Student: The target is a bacterial bis(5'-nucleosyl)-tetraphosphatase (asymmetrical), or a domain of it: MKDTAFGIIPFYQKNKDYYYLLIRHNAGHWAFPKGHQNLGETAIQTACREFVEETGLKDYKISSEISFIERYSFFSEGQLVEKTVEYFIAEVDNHSLVTIQKEEIQDFKWVSYNEALKLITFIECKELFVKIHQYITSL

The starting design is an 82-residue minibinder: MKLPYEILEKLYEKLNGTTITGKELMDTLEAFGIRWENEDVGADTEVNVSADLTEKSLVITITFKDAKGKEKVDTIPLELLN

Predicted complex (target, then binder):
């Protein structure tokens, strides 16, 4: 079984420090916003739609020239699912305006890089995030 | 997924016959490198876990109630690494 989702790693910079938005799924794990493609959408259209739906954040600048791929496997309904998530990065202008979609998301937090590494639940997401932070800080 | 027998045995010992939350199950599995997702199981959902360990496999069975109160069953089939 194969499954593909698209997401955004949202950040802002304050006084040379970088802050990232993490969301807590109703299952209890912390990760970045993502979701499945609707018919006729491109990868970036999916990522943006899901981001707005899940966080309410509308004022951001997405980087369309680069993306980062997370791959992992998980069990669901007796089957091993091979998951791919393509993440884009986005600099958020009004980070205080988060309104989470309560049907799937139970909490959110803006965190520093080091706190994000502690808060992210799964190792595959942590490993991807290290690469993304290195990219963002090299700009 | 294929795992050494020692790991299958530890999973059996930790999980068989337990009643825990969805988050406790997720965290326990993650500690062994196993990721499990079920859209009907929230962090606070009570799950009943049983496990069947053979010479060649471990099958973890997860029983819970969905949001409507209906009994649901999920499984995680693991195999012995040769």
């Amino acid at each position: 079984m194969k499954d593909t989702a698209f997401g955004i790693i949202p950040f802002y910079q304050k006084n040379k420090d970088y802050y990232y938005l993490l969301i807590r799924h109703n299952a209890g794990h912390w990760a970045f916003p993502k979701g499945h493609q609707n018919l006729g959408e491109t990868a970036i259209q999916t990522a943006c739609r899901e981001f707005v739906e899940e966080t309410g954040l509308k004022d951001y600048k997405i980087s369309s020239e680069i993306s980062f791929i997370e791959r992992y496997s998980f069990f669901s309904e007796g089957q091993l699912v091979e998951k791919t998530v393509e993440y884009f990065i986005a600099e958020v202008d009004n980070h205080s305006l988060v309104t989470i979609q309560k049907e799937e998301i139970q909490d959110f937090k803006w965190v520093s890089y080091n706190e994000a590494l502690k808060l992210i639940t799964f190792i595959e997401c942590k490993e991807l995030f290290v690469k993304i932070h290195q990219y963002i800080t090299s700009l | 997924m294929k795992l050494p027998y020692e790991i299958l045995e530890k999973l059996y010992e930790k999980l068989n016959g337990t009643t825990i939350t969805g988050k406790e199950l997720m965290d326990t599995l993650e500690a062994f490198g196993i990721r499990w997702e079920n859209e009907d199981v929230g962090a606070d959902t009570e799950v009943n876990v049983s496990a069947d360990l053979t010479e060649k496999s471990l099958v973890i069975t997860i029983t819970f109630k969905d949001a409507k109160g209906k009994e649901k069953v999920d499984t995680i089939p693991l195999e012995l690494l040769n």

Where do they meet?

Tutor: The binder's second strand runs along a target strand, with binder R35 and E37 making backbone hydrogen bonds to target F75. Binder M1, I34, W36, I76, P77 and L78 gather around that same phenylalanine. The binder's second helix lies against target H29 and F122, and a binder loop reaches target N26 and A27. All the structures and binding outcomes here are predicted rather than measured.

Student: The first candidate is E37W. Besides bonding through its backbone to target F75 and S76, the binder's glutamate rests against target F74. What does tryptophan do?

Tutor: Predicted binding is reduced. W37 keeps those contacts and adds target H29, Y72 and F122, but binder M26 loses H29 and F122, and binder R35 loses Y72. The large ring may simply displace its neighbors.

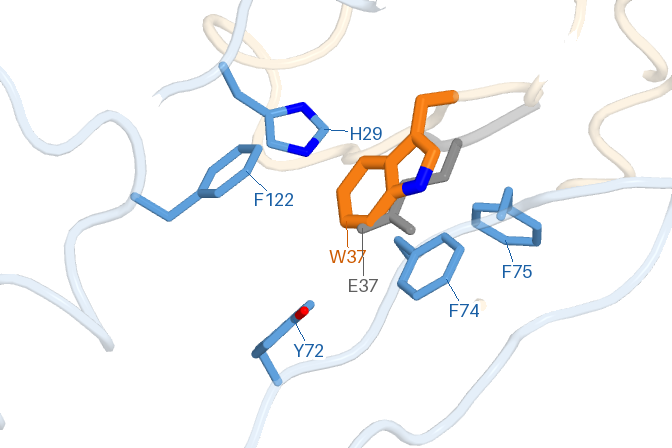
Binder substitution E37W, with the old side chain in gray, the new one in orange, and target H29, Y72, F74, F75 and F122 in blue. Throughout, dashed lines are the polar contacts of just the one model drawn; the text goes by what most predictions agree on, which may be fewer bonds.

Student: Binder W36, on the same strand, lies against target F75. What about W36F?

Tutor: That is computed to be unfavorable. F36 still meets F75, while binder M26 loses target H29 and F122. The smaller ring may support the surrounding interface less well.

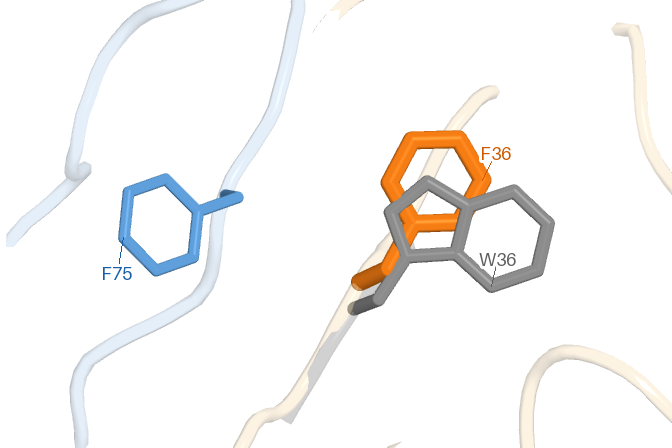
Binder substitution W36F beside target F75.

Student: In the loop, binder A43 touches target A27 and shares a backbone hydrogen bond with target N26. How does A43W fare?

Tutor: Predicted binding is essentially unchanged, so alanine stays. W43 bonds to the backbone of A27 instead and reaches target G28, H29 and T121. Binder M26 and E30 lose their target contacts, so gains and losses plausibly cancel.

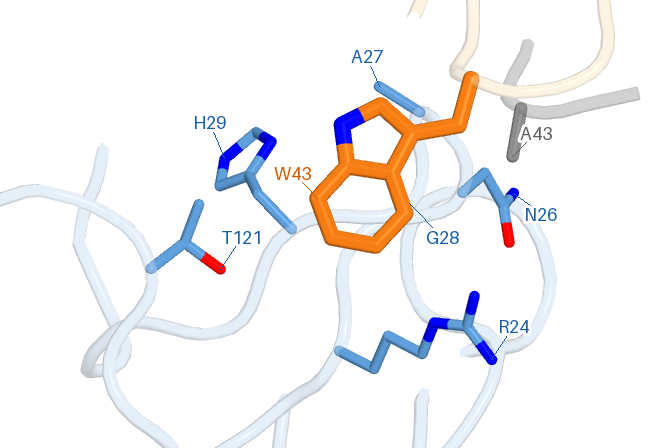
Binder substitution A43W with target R24, N26, A27, G28, H29 and T121.

Student: Back at binder E37, beside target F74, what if E37K reverses the charge?

Tutor: Predicted binding is greatly reduced. K37 retains F74 and the backbone bonds, but binder M26 loses its contacts and binder A43 leaves target A27. A positive charge close to binder R35 may be part of the trouble.

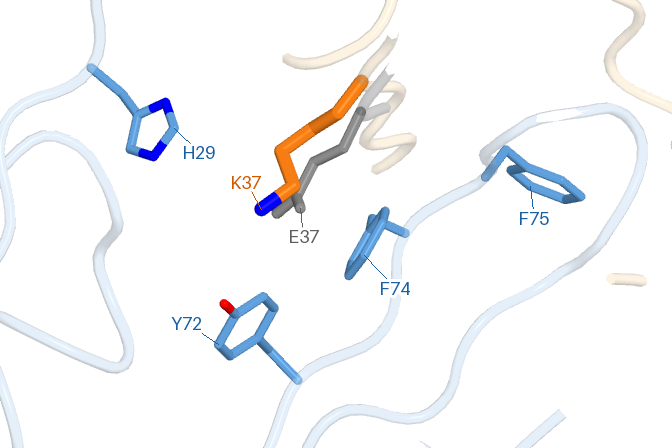
Binder substitution E37K with target H29, Y72, F74 and F75.

Student: Binder P77, in the fifth strand, sits against target F75 and G78. What happens with P77F?

Tutor: It is computed to be about neutral and is not kept. F77 only grazes F75, and binder T75 loses its backbone bond to G78. A new contact between binder D74 and target E77 may partly compensate.

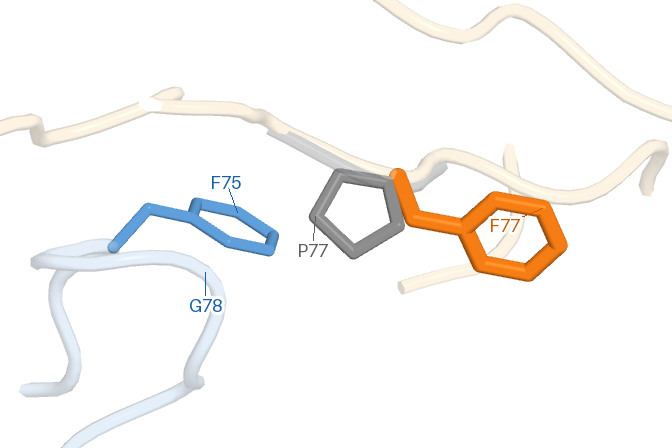
Binder substitution P77F near target F75 and G78.

Student: And W36Y, replacing the binder tryptophan that leans on target F75?

Tutor: Predicted binding is reduced relative to the starting design. Tyrosine keeps the F75 contact, and binder M26 again loses target H29 and F122. An aromatic ring alone seems insufficient; tryptophan's size or shape probably matters.

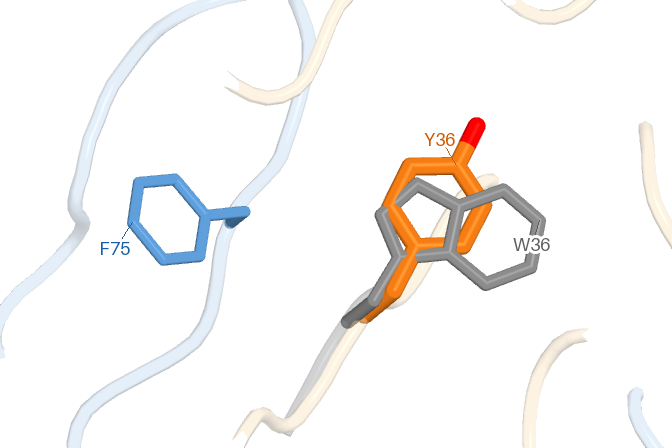
Binder substitution W36Y beside target F75.

Student: What does E37R do in place of the binder glutamate that contacts target F74?

Tutor: It is computed to be strongly unfavorable. R37 keeps the old contacts, reaches target F122 and forms a salt bridge with target E124, and the binder loop gains hydrogen bonds. However, binder M26 and E30 both lose F122. Arginine may compete for a patch that the helix and binder R35 already serve.

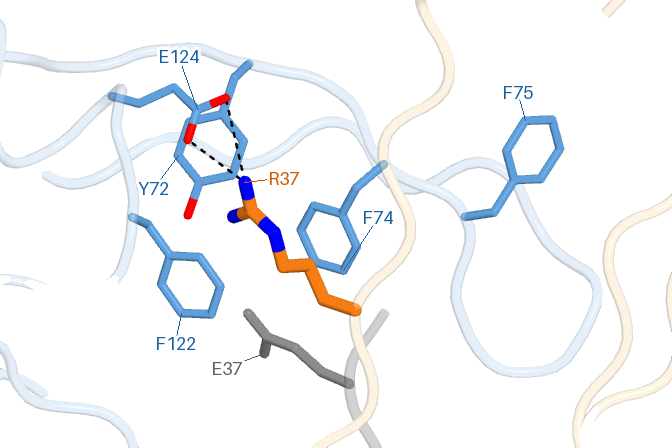
Binder substitution E37R with target Y72, F74, F75, F122 and E124.

Student: Suppose E37A trims that same side chain next to target F74.

Tutor: Predicted binding is sharply reduced. A37 preserves F74 and the backbone bonds, with the same losses elsewhere as for lysine. Since small, aromatic and positive replacements all do worse, glutamate's negative charge may matter, perhaps by balancing binder R35. Its direct target contacts don't explain the preference.

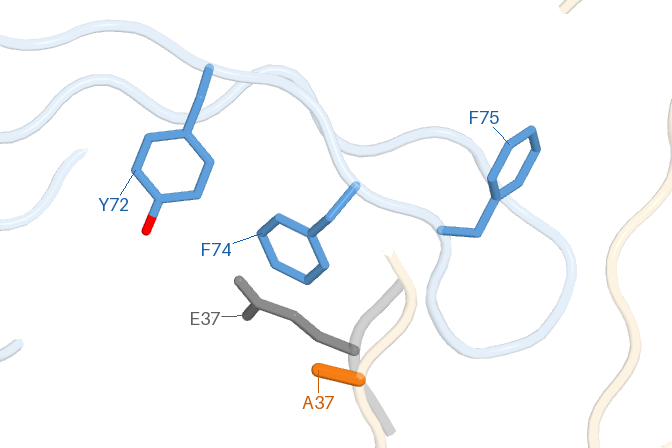
Binder substitution E37A with target Y72, F74 and F75.

Student: W36R exchanges the binder's ring against target F75 for a charged chain. What follows?

Tutor: This candidate is computed to be highly unfavorable. R36 only brushes target F75 and F122, binder E37 loses its backbone bonds to target F75 and S76, and binder E30 comes near the like charge of target E124. Tryptophan's broad hydrophobic face probably helps hold the strands together.

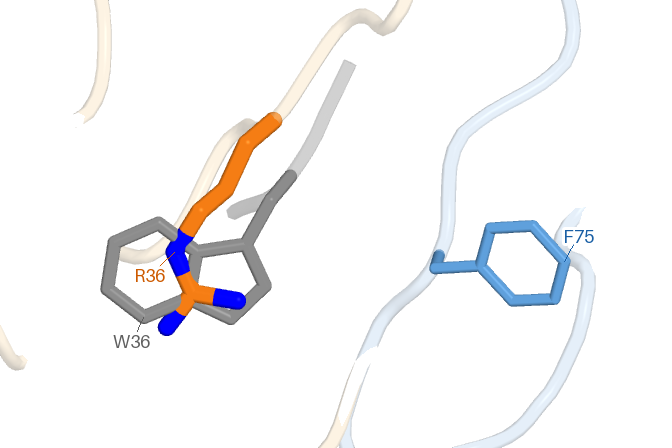
Binder substitution W36R beside target F75.

Student: Binder K23, in the second helix, makes only glancing contact with target R24, A27 and G28. How about K23L?

Tutor: Predicted binding is improved, making this the best design so far. L23 settles against G28, although binder A43 loses target A27. Leucine may suit the exposed backbone at that glycine, and it removes a positive charge near target R24.

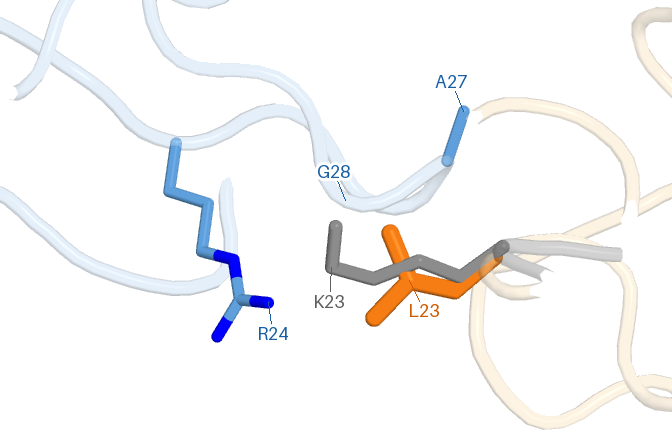
Binder substitution K23L with target R24, A27 and G28.

Student: With L23 carried forward, what does M26S do? The binder's methionine touches target H29 and F122.

Tutor: It leaves predicted binding about unchanged, and methionine stays. S26 gives up F122 but hydrogen-bonds to H29, and binder A43 regains target A27. The polar bond may make up for the lost hydrophobic contact.

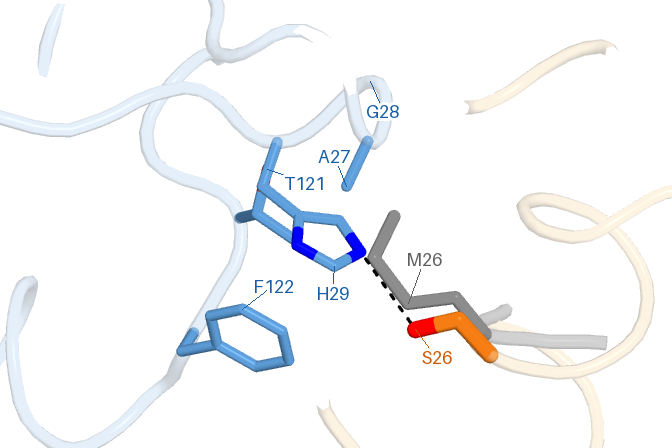
Binder substitution M26S with target A27, G28, H29, T121 and F122.

Student: Binder R35 lies against target Y72, F74 and F122 and forms a salt bridge with target E124. What about R35L?

Tutor: Against the best design so far, predicted binding is greatly reduced. L35 keeps Y72, F74 and the backbone bond to target F75, but loses F122 and the salt bridge. Binder L23, M26 and E30 also shed contacts. Arginine likely fits because its long chain lines the aromatic patch while its tip meets the acid.

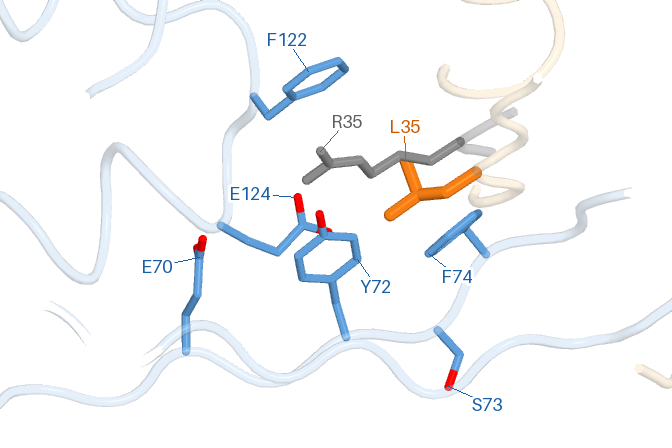
Binder substitution R35L with target E70, Y72, S73, F74, F122 and E124.

Student: Binder I76, in the fifth strand, belongs to the cluster around target F75. How does I76Y turn out?

Tutor: It is computed to be very unfavorable. Y76 contacts target F75 and G78, but binder D74 loses its hydrogen bonds to the backbone of target E77 and G78, and binder P77 leaves F75. The bulkier side chain may push this strand out of place.

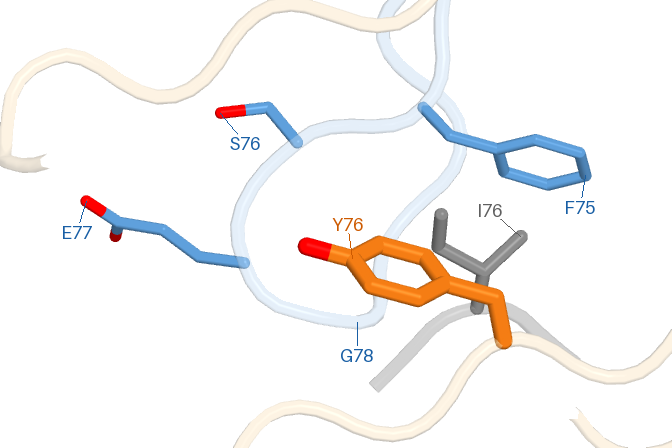
Binder substitution I76Y with target F75, S76, E77 and G78.

Student: Binder G42, in the loop, just skims target N26 and A27. What comes of G42M?

Tutor: Predicted binding is practically unchanged, so glycine remains. M42 rests on N26, and binder A43 recovers A27. Extra contact along this loop seems to be worth little.

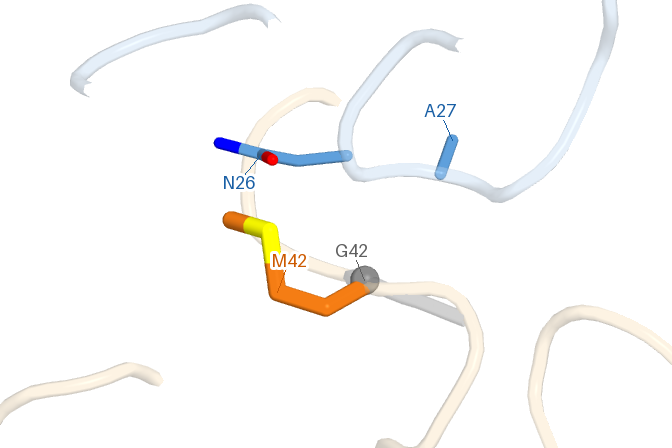
Binder substitution G42M near target N26 and A27.

Student: Binder E30, in the second helix, touches target F122. What is the effect of E30Y?

Tutor: The substitution is computed to be favorable, and it joins K23L in the best design so far. Y30 stays against F122 and hydrogen-bonds to the backbone of target I123, while binder A43 regains target A27. Tyrosine plausibly offers the phenylalanine a better partner, and it removes an acid from the vicinity of target E124.

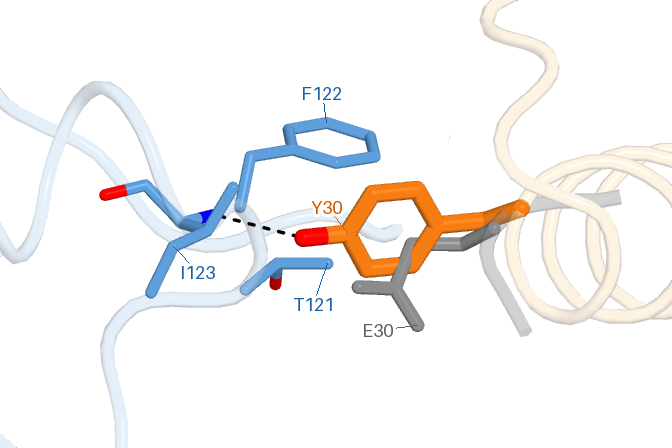
Binder substitution E30Y with target T121, F122 and I123.

Student: In that design, binder loop residue V41 is only just within reach of target A27. And V41I?

Tutor: It is computed to be roughly neutral and is not adopted. I41 makes the same marginal contact, so the added carbon apparently finds nothing to fill.

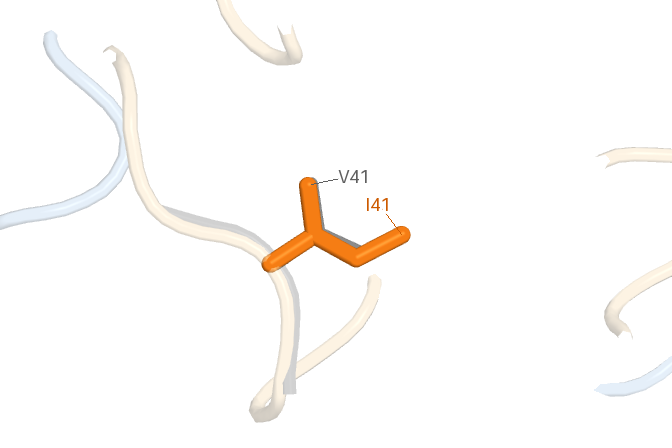
Close-up of binder substitution V41I.

Student: Which design is best overall?

Tutor: The one carrying K23L and E30Y. Its predicted binding is greatly improved over the start, and its interface is modelled with confidence: MKLPYEILEKLYEKLNGTTITGLELMDTLYAFGIRWENEDVGADTEVNVSADLTEKSLVITITFKDAKGKEKVDTIPLELLN

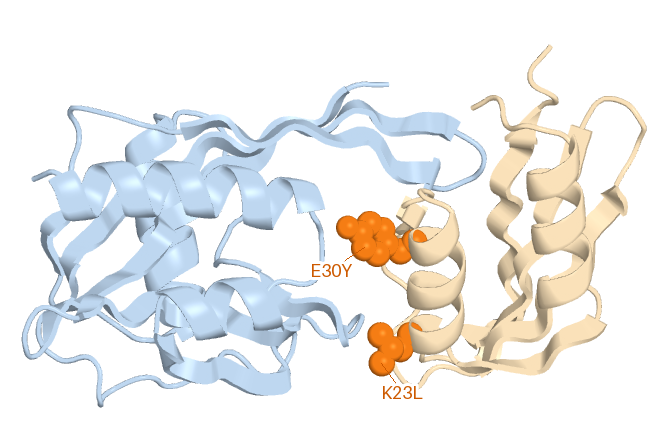
The whole final complex, with the target pale blue, the binder pale orange, and binder side chains L23 and Y30 as orange spheres.

Student: So what does this target want from a binder?

Tutor: The predictions favor a strand paired with the backbone of target F75, with hydrophobic side chains around that residue's ring. On the binder strand, they prefer arginine at 35 to span the aromatic patch and reach target E124, tryptophan at 36 over smaller rings or arginine, and glutamate at 37 over every replacement tried. On the binder helix, they favor leucine at 23 against target G28, and tyrosine at 30 to meet target F122 and the backbone of target I123.

Binder positions 26, 41, 42, 43 and 77 each tolerate the substitution tried, without clear predicted gain. The predictions argue against tyrosine's bulk at binder position 76, a positive charge at 37, and new contacts that come at the expense of neighboring residues already engaged with the target.